Designing a minibinder against a sigma factor region 4 protein

The target is a protein from Ignavibacteriota annotated as containing an RNA polymerase sigma factor 70 region 4 type 2 domain, and the sequence used may be only one domain of it.

Target sequence: MDIKNITYHNFSGDELEKLLRLSISGNSDSFTKLSESIQTIAFSYFRIKYRLGKLQNIEDAEDLANNVYLSFTEQYAKIQNIEHWLRRVLFLAFVNWYKKQKKYPHFELDEAYGQTAENPDPDISLDSEKAVLILNNLTENKRNIIEMRFWKGLKFGEIAEILNKSEDSVKKMLYRTIQEIKEKLE

The binder is a 69-residue minibinder with three helices.

Starting sequence: EEEEEIEEIEELIEMLLDIADKADPELAEKILNFIEAAVEALEEGELSPEIVKILLKLGYKTVEAIMKK

The predicted pose of the binder on its target:
């Protein structure tokens, strides 16, 4: 049985972008079509998450999809790339839902969760011990920038204030650090 | 090309979320913060998809090593 009539990939990015530009220019028919498409895409995305056991109930999928729709109606005039905006909002909505569930661990344990066959990991060429060695061989300043940006969630402006550096300097340091990591992975 | 990078990013995020399901609450929160920061960097154009993918791969392997302790 096909669990979805509309999926995330039913709409091309080009089609969504055209509707976005028309909506920004004031075309109400395009705005209605686009906003309905956004809600449909979002619900399909979260329904798949529910089917995969990543959401506990279907009502959460409906609520998350409605939140994405509301975010679109509030933000659409500022969206530069609709496909990237949609991916971000979908990922963050799910992650925020997941954070709430972990904060309140009174959800019943899924009795089937630990009994399913484990999905094989994708083929990732980097092993875990090599990753740790690469991080440990970075200078403390380089590790600190990675940690502040990605494990502490600080923005470049906040990091710049902490380090007493410009944002541009912090961005360059991060980019150089990532290039060093990339080279060591090869 | 860019589309392939974004598909890999999504897969890496799903893999990290799977680990977060098994991790204690402190590590799970760190994993979620990491994912959120990576997604924000991608959307804002702060980092390219290639760079975000590399960071997610590195983060996944780091967390995997922590879980195997």
């Amino acid at each position: 049985m096909d669990i979805k009539n509309i999926t995330y990939h039913n709409f091309s990015g080009d089609e969504l972008e055209k509707l976005l530009r028309l909506s920004i220019s004031g075309n109400s028919d395009s705005f209605t079509k686009l906003s309905e498409s956004i809600q449909t895409i979002a619900f399909s995305y979260f329904r798949i998450k529910y089917r995969l056991g990543k959401l506990q109930n279907i009502e959460d999928a409906e609520d998350l999809a409605n939140n994405v729709y509301l975010s679109f109606t509030e933000q659409y005039a500022k969206i530069q790339n609709i496909e990237h905006w949609l991916r971000r909002v979908l990922f963050l909505a799910f992650v925020n839902w997941y954070k709430k569930q972990k904060k309140y661990p009174h959800f019943e344990l899924d009795e089937a969760y630990g009994q399913t066959a484990e999905n094989p990991d994708p083929d990732i060429s980097l092993d875990s011990e090599k990753a740790v060695l690469i991080l440990n061989n970075l200078t403390e300043n380089k590790r600190n920038i990675i940690e502040m940006r990605f494990w502490k969630g600080l923005k470049f402006g906040e990091i710049a204030e902490i380090l007493n550096k410009s944002e541009d300097s912090v961005k360059k340091m991060l980019y150089r650090t990532i290039q060093e990591i990339k080279e060591k992975l090869e | 090309e860019e589309e392939e990078e974004i598909e890999e990013i999504e897969e890496l995020i799903e893999m990290l979320l799977d680990i977060a399901d098994k991790a204690d609450p402190e590590l799970a929160e760190k994993i979620l913060n990491f994912i959120e920061a990576a997604v924000e960097a991608l959307e804002e154009g702060e980092l390219s998809p290639e760079i975000v993918k590399i960071l997610l791969k590195l983060g996944y392997k780091t967390v995997e090593a922590i879980m195997k302790k």

The site is mostly helical. One side presents the target's aromatic Phe91, Phe94 and Tyr98, among basic residues such as Lys54 and Lys99. The other presents Phe150, Trp151 and Phe156, a run of aliphatic side chains including Leu135, Ile178 and Ile181, and more lysines.

All structures here are computed, so every effect on binding is a prediction, not a measurement. Each trial edits the best design so far, called the reference, and is compared with it.

Trial 1. If we swap in Ala41Leu, on the binder's second helix, does the binder hold onto the target any differently?

Result: Yes, it is predicted to hold on far better, and Leu41 is carried forward. The small alanine only grazes the target's Arg149 and Phe150, whereas leucine rests against both Phe150 and Phe156. A larger hydrophobic side chain probably fills space beside these rings that a methyl group leaves open. The binder's Asn33 also gains a hydrogen bond to the backbone of the target's Trp151. The improvement comes even though binder loop residues Glu46 and Leu47 lose contacts, including a salt bridge from Glu46 to the target's Arg149.

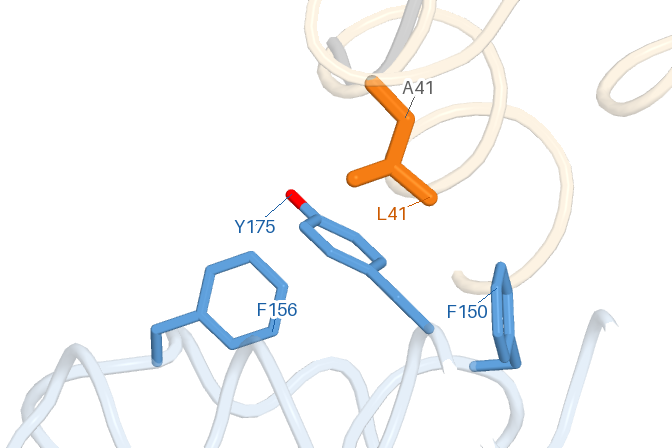
Ala41Leu near Phe150, Phe156 and Tyr175, with the old side chain in gray, the new one in orange and target residues in blue. These views use one predicted model apiece and draw its polar contacts as dashes; the discussion ignores those that don't recur across predictions.

Trial 2. With Ile51Gln, on the third helix, is binding tightened or loosened?

Result: Tightened, according to the prediction, and Gln51 joins the reference. Isoleucine at this stage lies only loosely near the target's Ile178 and Lys182, while glutamine settles against Ile178. Its unbranched chain may fit more easily here while leaving the polar tip in water. The binder's Leu41 and Ile54 also gain contacts with the target's Arg149 and Ile181, respectively, so the benefit may be spread across the interface.

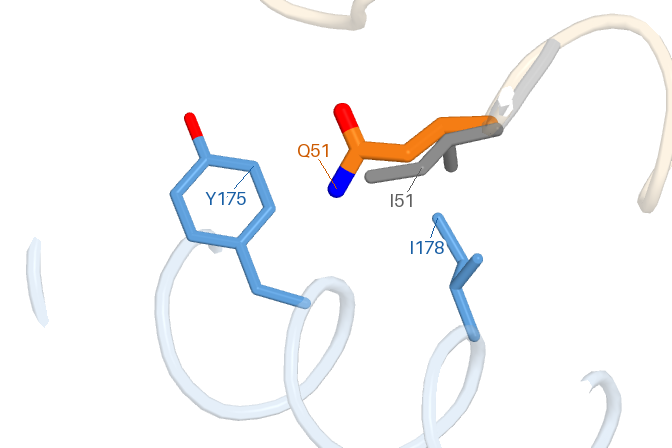
Ile51Gln with the target's Tyr175 and Ile178.

Trial 3. As we sort out which designs to keep, how should Leu32Val, on the second helix, bind relative to the reference?

Result: It is expected to bind worse, so Leu32 stays. Both side chains touch the target's Tyr98 and Lys99, but with valine the binder shifts. Its Asn33 loses the hydrogen bond to the target's Trp151, its Thr62 leaves that same residue, and its Ala37 leaves Arg149. The shorter side chain may have to draw closer to keep its partners, disturbing contacts elsewhere.

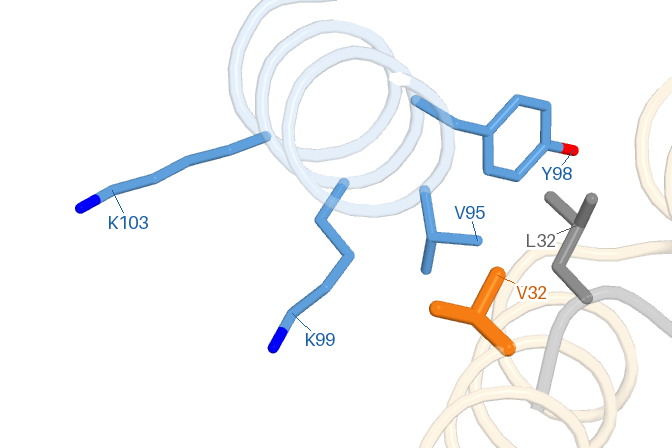
Leu32Val with the target's Val95, Tyr98, Lys99 and Lys103.

Trial 4. How does Lys68Glu, near the end of the third helix, fare against the target compared with the reference?

Result: It fares about equally in the model and is not kept. Neither lysine nor glutamate has a lasting contact with the target, which probably explains why reversing the charge matters so little. The binder does move and picks up contacts, including a salt bridge from its Glu29 to the target's Arg87, but these bring no clear advantage.

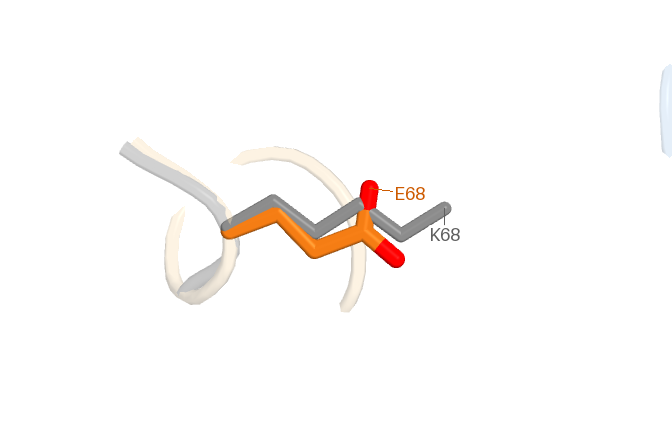
Lys68Glu, with no target residue near enough to be drawn.

Trial 5. If we swap in Leu41Ala, with Gln51 now present, does the binder's hold change?

Result: Yes, its predicted hold weakens, and Leu41 remains. Leucine lies against the target's Arg149, Phe150 and Phe156, while alanine only brushes the first two. The binder's Asn33 and Phe34 lose their hydrogen bonds to the target's backbone at Trp151 and Phe150. The binder's Glu46 and Leu47 recover their earlier contacts, evidently without compensating. Changing this position in both directions gives the same lesson: leucine suits it better than alanine.

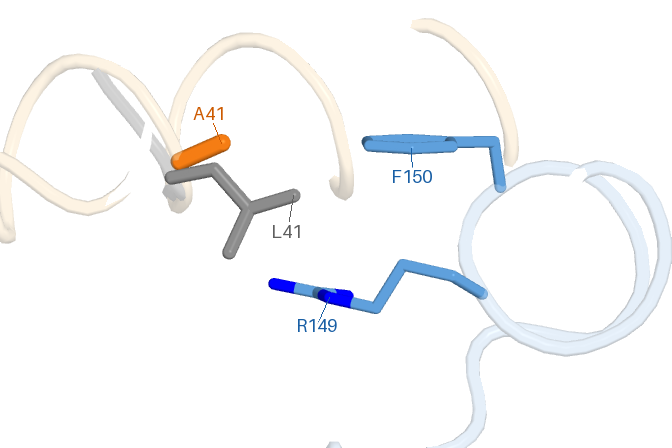
Leu41Ala with the target's Arg149 and Phe150.

Trial 6. Does Asn33Leu, on the second helix, tighten or loosen binding?

Result: It loosens it, going by the model, so Asn33 is retained. Asparagine forms a hydrogen bond with the backbone of the target's Trp151. Leucine's side chain cannot do that, and it makes only glancing contact with Phe150 and Trp151. The binder shifts, and its Thr62 comes away from Trp151. Even beside aromatic residues, a well-placed polar group can apparently be worth more than a hydrophobic one.

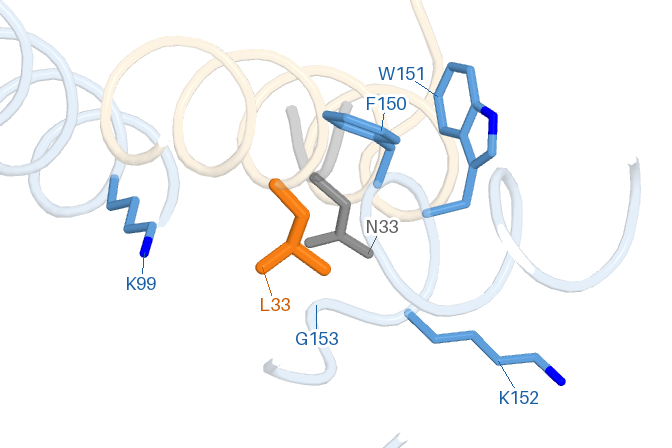
Asn33Leu with the target's Lys99, Phe150, Trp151, Lys152 and Gly153.

Trial 7. How should a variant combining Asp18Glu, Asp21Leu, Glu26His and Lys61Met bind relative to the reference?

Result: It is predicted to bind better, and all four edits are carried forward. On the binder's first helix, Glu18 keeps the salt bridge that aspartate makes with the target's Lys54. Leu21 stays against the target's Tyr98, and aspartate's hydrogen bond to that residue gives way to backbone hydrogen bonds with Tyr98 and Lys102. Position 26, on the second helix, has no stable contact before or after.

The largest change in contacts is on the third helix. Lys61 hardly reaches the target's Ala131, but Met61 nestles among Leu126, Asp127, Lys130, Ala131 and Leu185. A flexible, uncharged side chain plausibly suits this partly hydrophobic hollow. Still, the edits arrive together and the binder shifts, so none can take the credit alone.

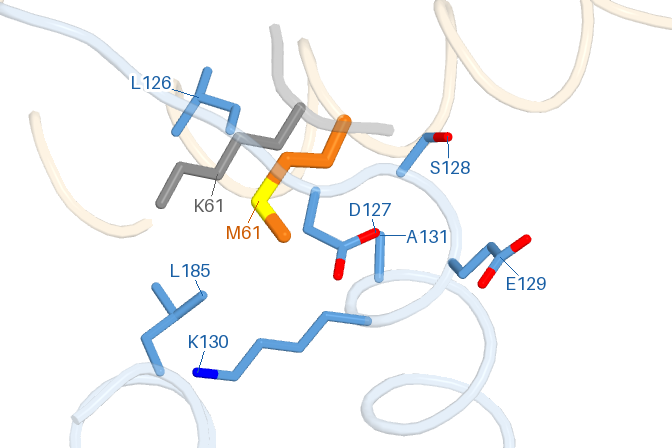
Lys61Met with target residues including Leu126, Asp127, Lys130, Ala131 and Leu185.

Trial 8. How does Ile54Met, on the third helix, fare against the target?

Result: It fares worse in the prediction, and Ile54 stays. Isoleucine contacts the target's Ile178, Ile181 and Lys182. Methionine keeps the last two and reaches Leu185, but gives up Ile178. The binder's Glu46 also loses close contact with the target's Phe156 and Lys171, and its Leu58 with Ile134. Both side chains are hydrophobic, so the compact, branched shape of isoleucine is the likely difference.

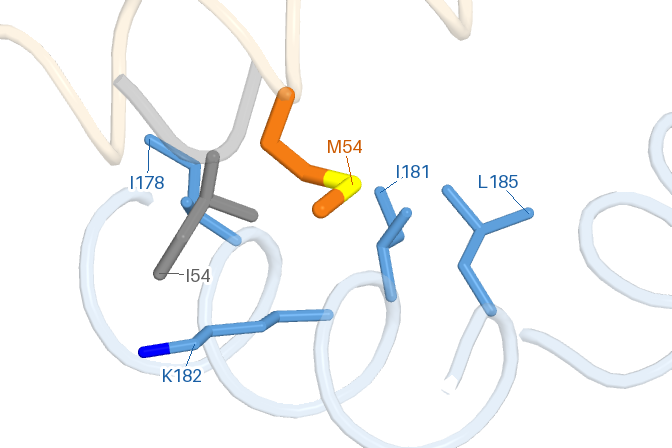
Ile54Met with the target's Ile178, Ile181, Lys182 and Leu185.

Trial 9. If we swap in Val39Leu, on the second helix, does the binder hold on any differently?

Result: Not really; the computed hold is much as before, and Val39 is kept. Valine sits against the target's Phe91, whereas leucine only skims Leu92 and Val95. Meanwhile the binder's Ile35 gains contact with the target's Val95, and its Glu10 with Arg87. These gains may offset the loss.

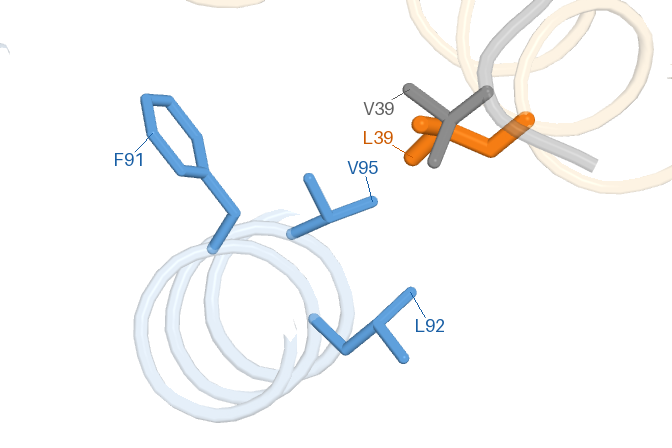
Val39Leu with the target's Phe91, Leu92 and Val95.

Trial 10. With Glu46Arg, in the loop between the second and third helices, is binding tightened or loosened?

Result: Greatly loosened, by the look of the prediction, and the edit is dropped. In the reference, Glu46 lies against the target's Phe156, forms a salt bridge with Lys171 and hydrogen-bonds to Tyr175. With arginine, the binder cannot be placed reliably, so there are no new contacts to interpret. A reasonable inference is that a positive charge beside Lys171 turns attraction into repulsion.

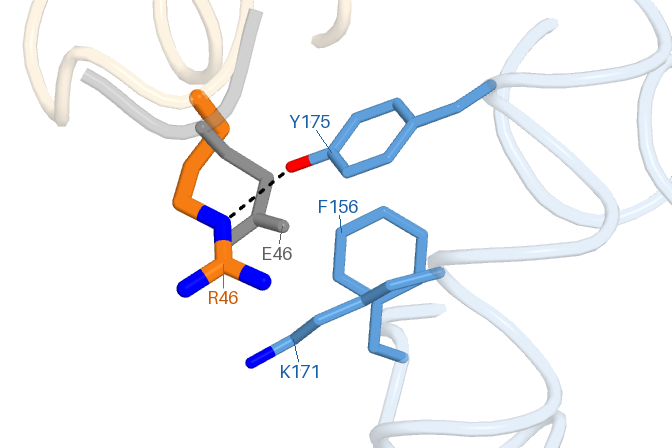
Glu46Arg with the target's Phe156, Lys171 and Tyr175.

Trial 11. When it comes to keeping a design, how should Glu11Lys, on the first helix, compare with the reference?

Result: It is expected to bind about the same, so Glu11 stays. Neither side chain engages the target consistently. As at binder position 68, and unlike position 46, the charge has no steady partner, and reversing it seems to cost little.

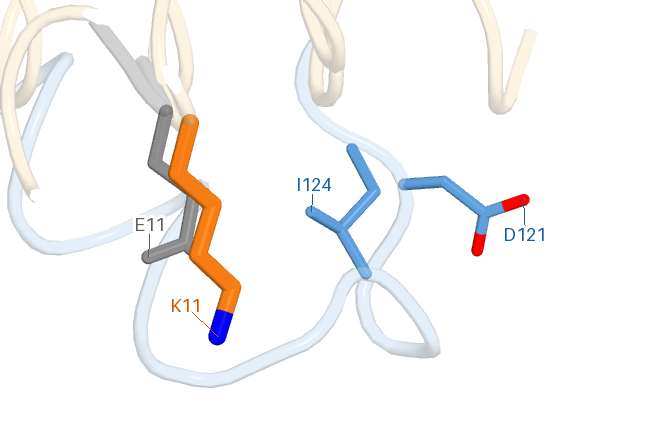
Glu11Lys with the target's Asp121 and Ile124.

Trial 12. How does Lys30Phe, on the second helix, fare compared with the reference?

Result: It fares far worse in the model, and Lys30 remains. Lysine is only in light contact with the target's Glu147, Phe150 and Trp151. Phenylalanine does press against Trp151, but the binder shifts: its Val63 loses Trp151, its Ala37 loses Arg149 and its Val39 loses Phe91. The rigid ring may make room for itself by displacing contacts on both sides of the site.

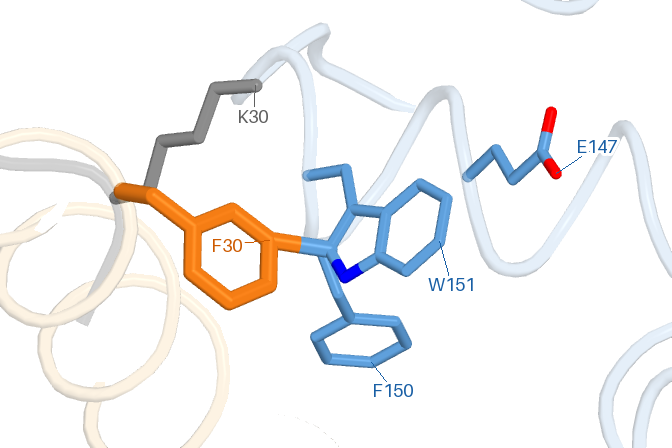
Lys30Phe with the target's Glu147, Phe150 and Trp151.

Trial 13. If we swap in Glu11Ser, Leu21Met, Ile35Leu and Leu41Glu together, does the hold change?

Result: Yes, the binder is predicted to lose some hold, and none of these edits is kept. Binder position 11 still has no steady contact. Met21 touches the target's Lys54, Phe94 and Tyr98, but lacks Leu21's backbone hydrogen bonds. Leu35 loses the contact that isoleucine makes with the target's Phe91. Glu41 forms a salt bridge with the target's Arg149 and still lies against Phe150 and Phe156, placing a charge beside hydrophobic rings. Several of these changes could be costly, and this trial cannot separate them.

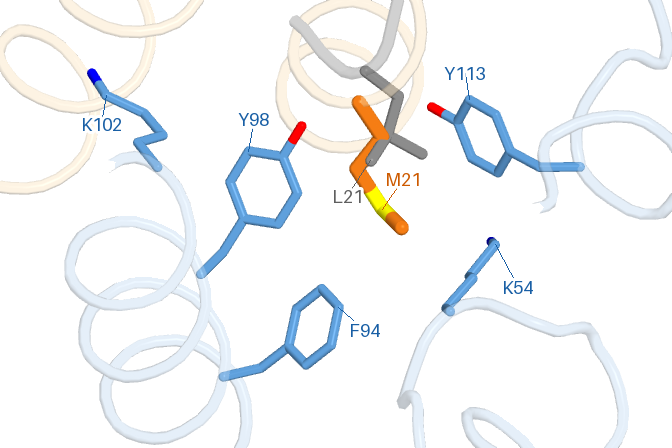
Leu21Met with the target's Lys54, Phe94, Tyr98, Lys102 and Tyr113.

Trial 14. Is binding tightened or loosened by Glu36Gln, on the second helix?

Result: Seemingly neither, in the prediction, and Glu36 is retained. Glutamate's salt bridge with the target's Lys99 is exchanged for a hydrogen bond from glutamine to Asn96. The binder's Ile6 and Ile35 also gain contacts with the target's Arg87 and Val95. This salt bridge appears replaceable, perhaps because another polar partner is within reach.

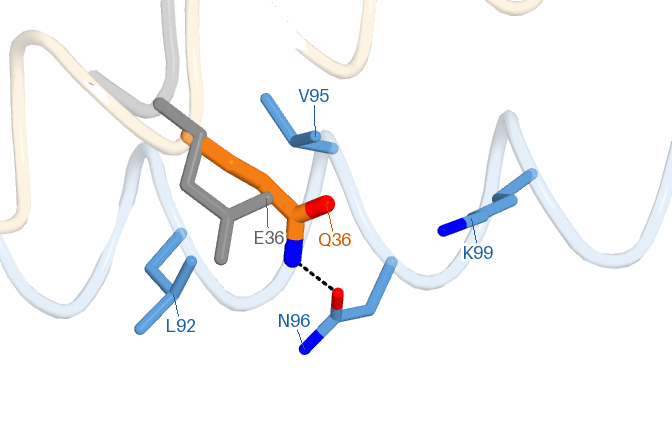
Glu36Gln with the target's Leu92, Val95, Asn96 and Lys99.

Trial 15. Weighing which design to keep, how should Ile35Glu, on the second helix, bind relative to the reference?

Result: It is expected to bind far worse, so Ile35 stays. Isoleucine rests on the target's Phe91, while glutamate finds no stable partner. The binder shifts and forms some new contacts, but its first helix loses others: Leu17 with the target's Phe94, Leu21 with Tyr98, and Ala20's backbone hydrogen bond with Lys102. A charge probably fits poorly against this aromatic surface. Leucine also misses Phe91 in trial 13, hinting that shape matters too.

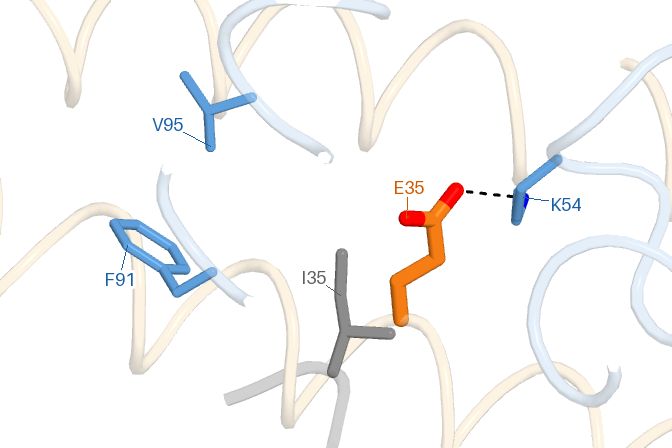
Ile35Glu with the target's Lys54, Phe91 and Val95.

The best design overall is the one from trial 7, carrying Asp18Glu, Asp21Leu, Glu26His, Ala41Leu, Ile51Gln and Lys61Met. It is predicted to bind far better than the starting design, with a confidently modelled interface.

Final sequence: EEEEEIEEIEELIEMLLEIALKADPHLAEKILNFIEAAVELLEEGELSPEQVKILLKLGYMTVEAIMKK

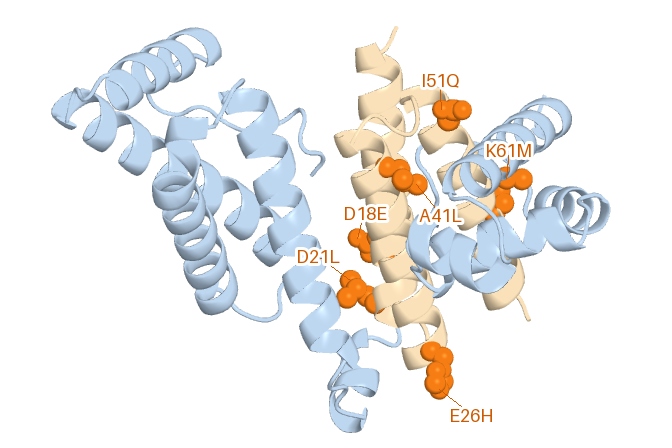
The whole final complex, with the target in pale blue, the binder in pale orange and side chains that differ from the start as orange spheres.

What does this target want from a binder? The predictions favor hydrophobic side chains of the right shape: leucine at binder position 41 against the target's Phe150 and Phe156, isoleucine at 35 against Phe91, leucine at 32 against Tyr98, and isoleucine at 54 against Ile178 and Ile181. Met61 and Leu21 also fit, though they are supported only as part of a group. Among polar binder residues, the predictions favor Asn33 for the backbone of the target's Trp151, Glu46 for Lys171 and Tyr175, and Gln51 beside Ile178.

They disfavor shrinking binder position 32 or 41, leucine at 33, methionine at 54, an aromatic ring at 30, a negative charge at 35 and a positive one at 46. Binder positions 11, 36, 39 and 68 tolerate the single edits tried, with little predicted change in binding.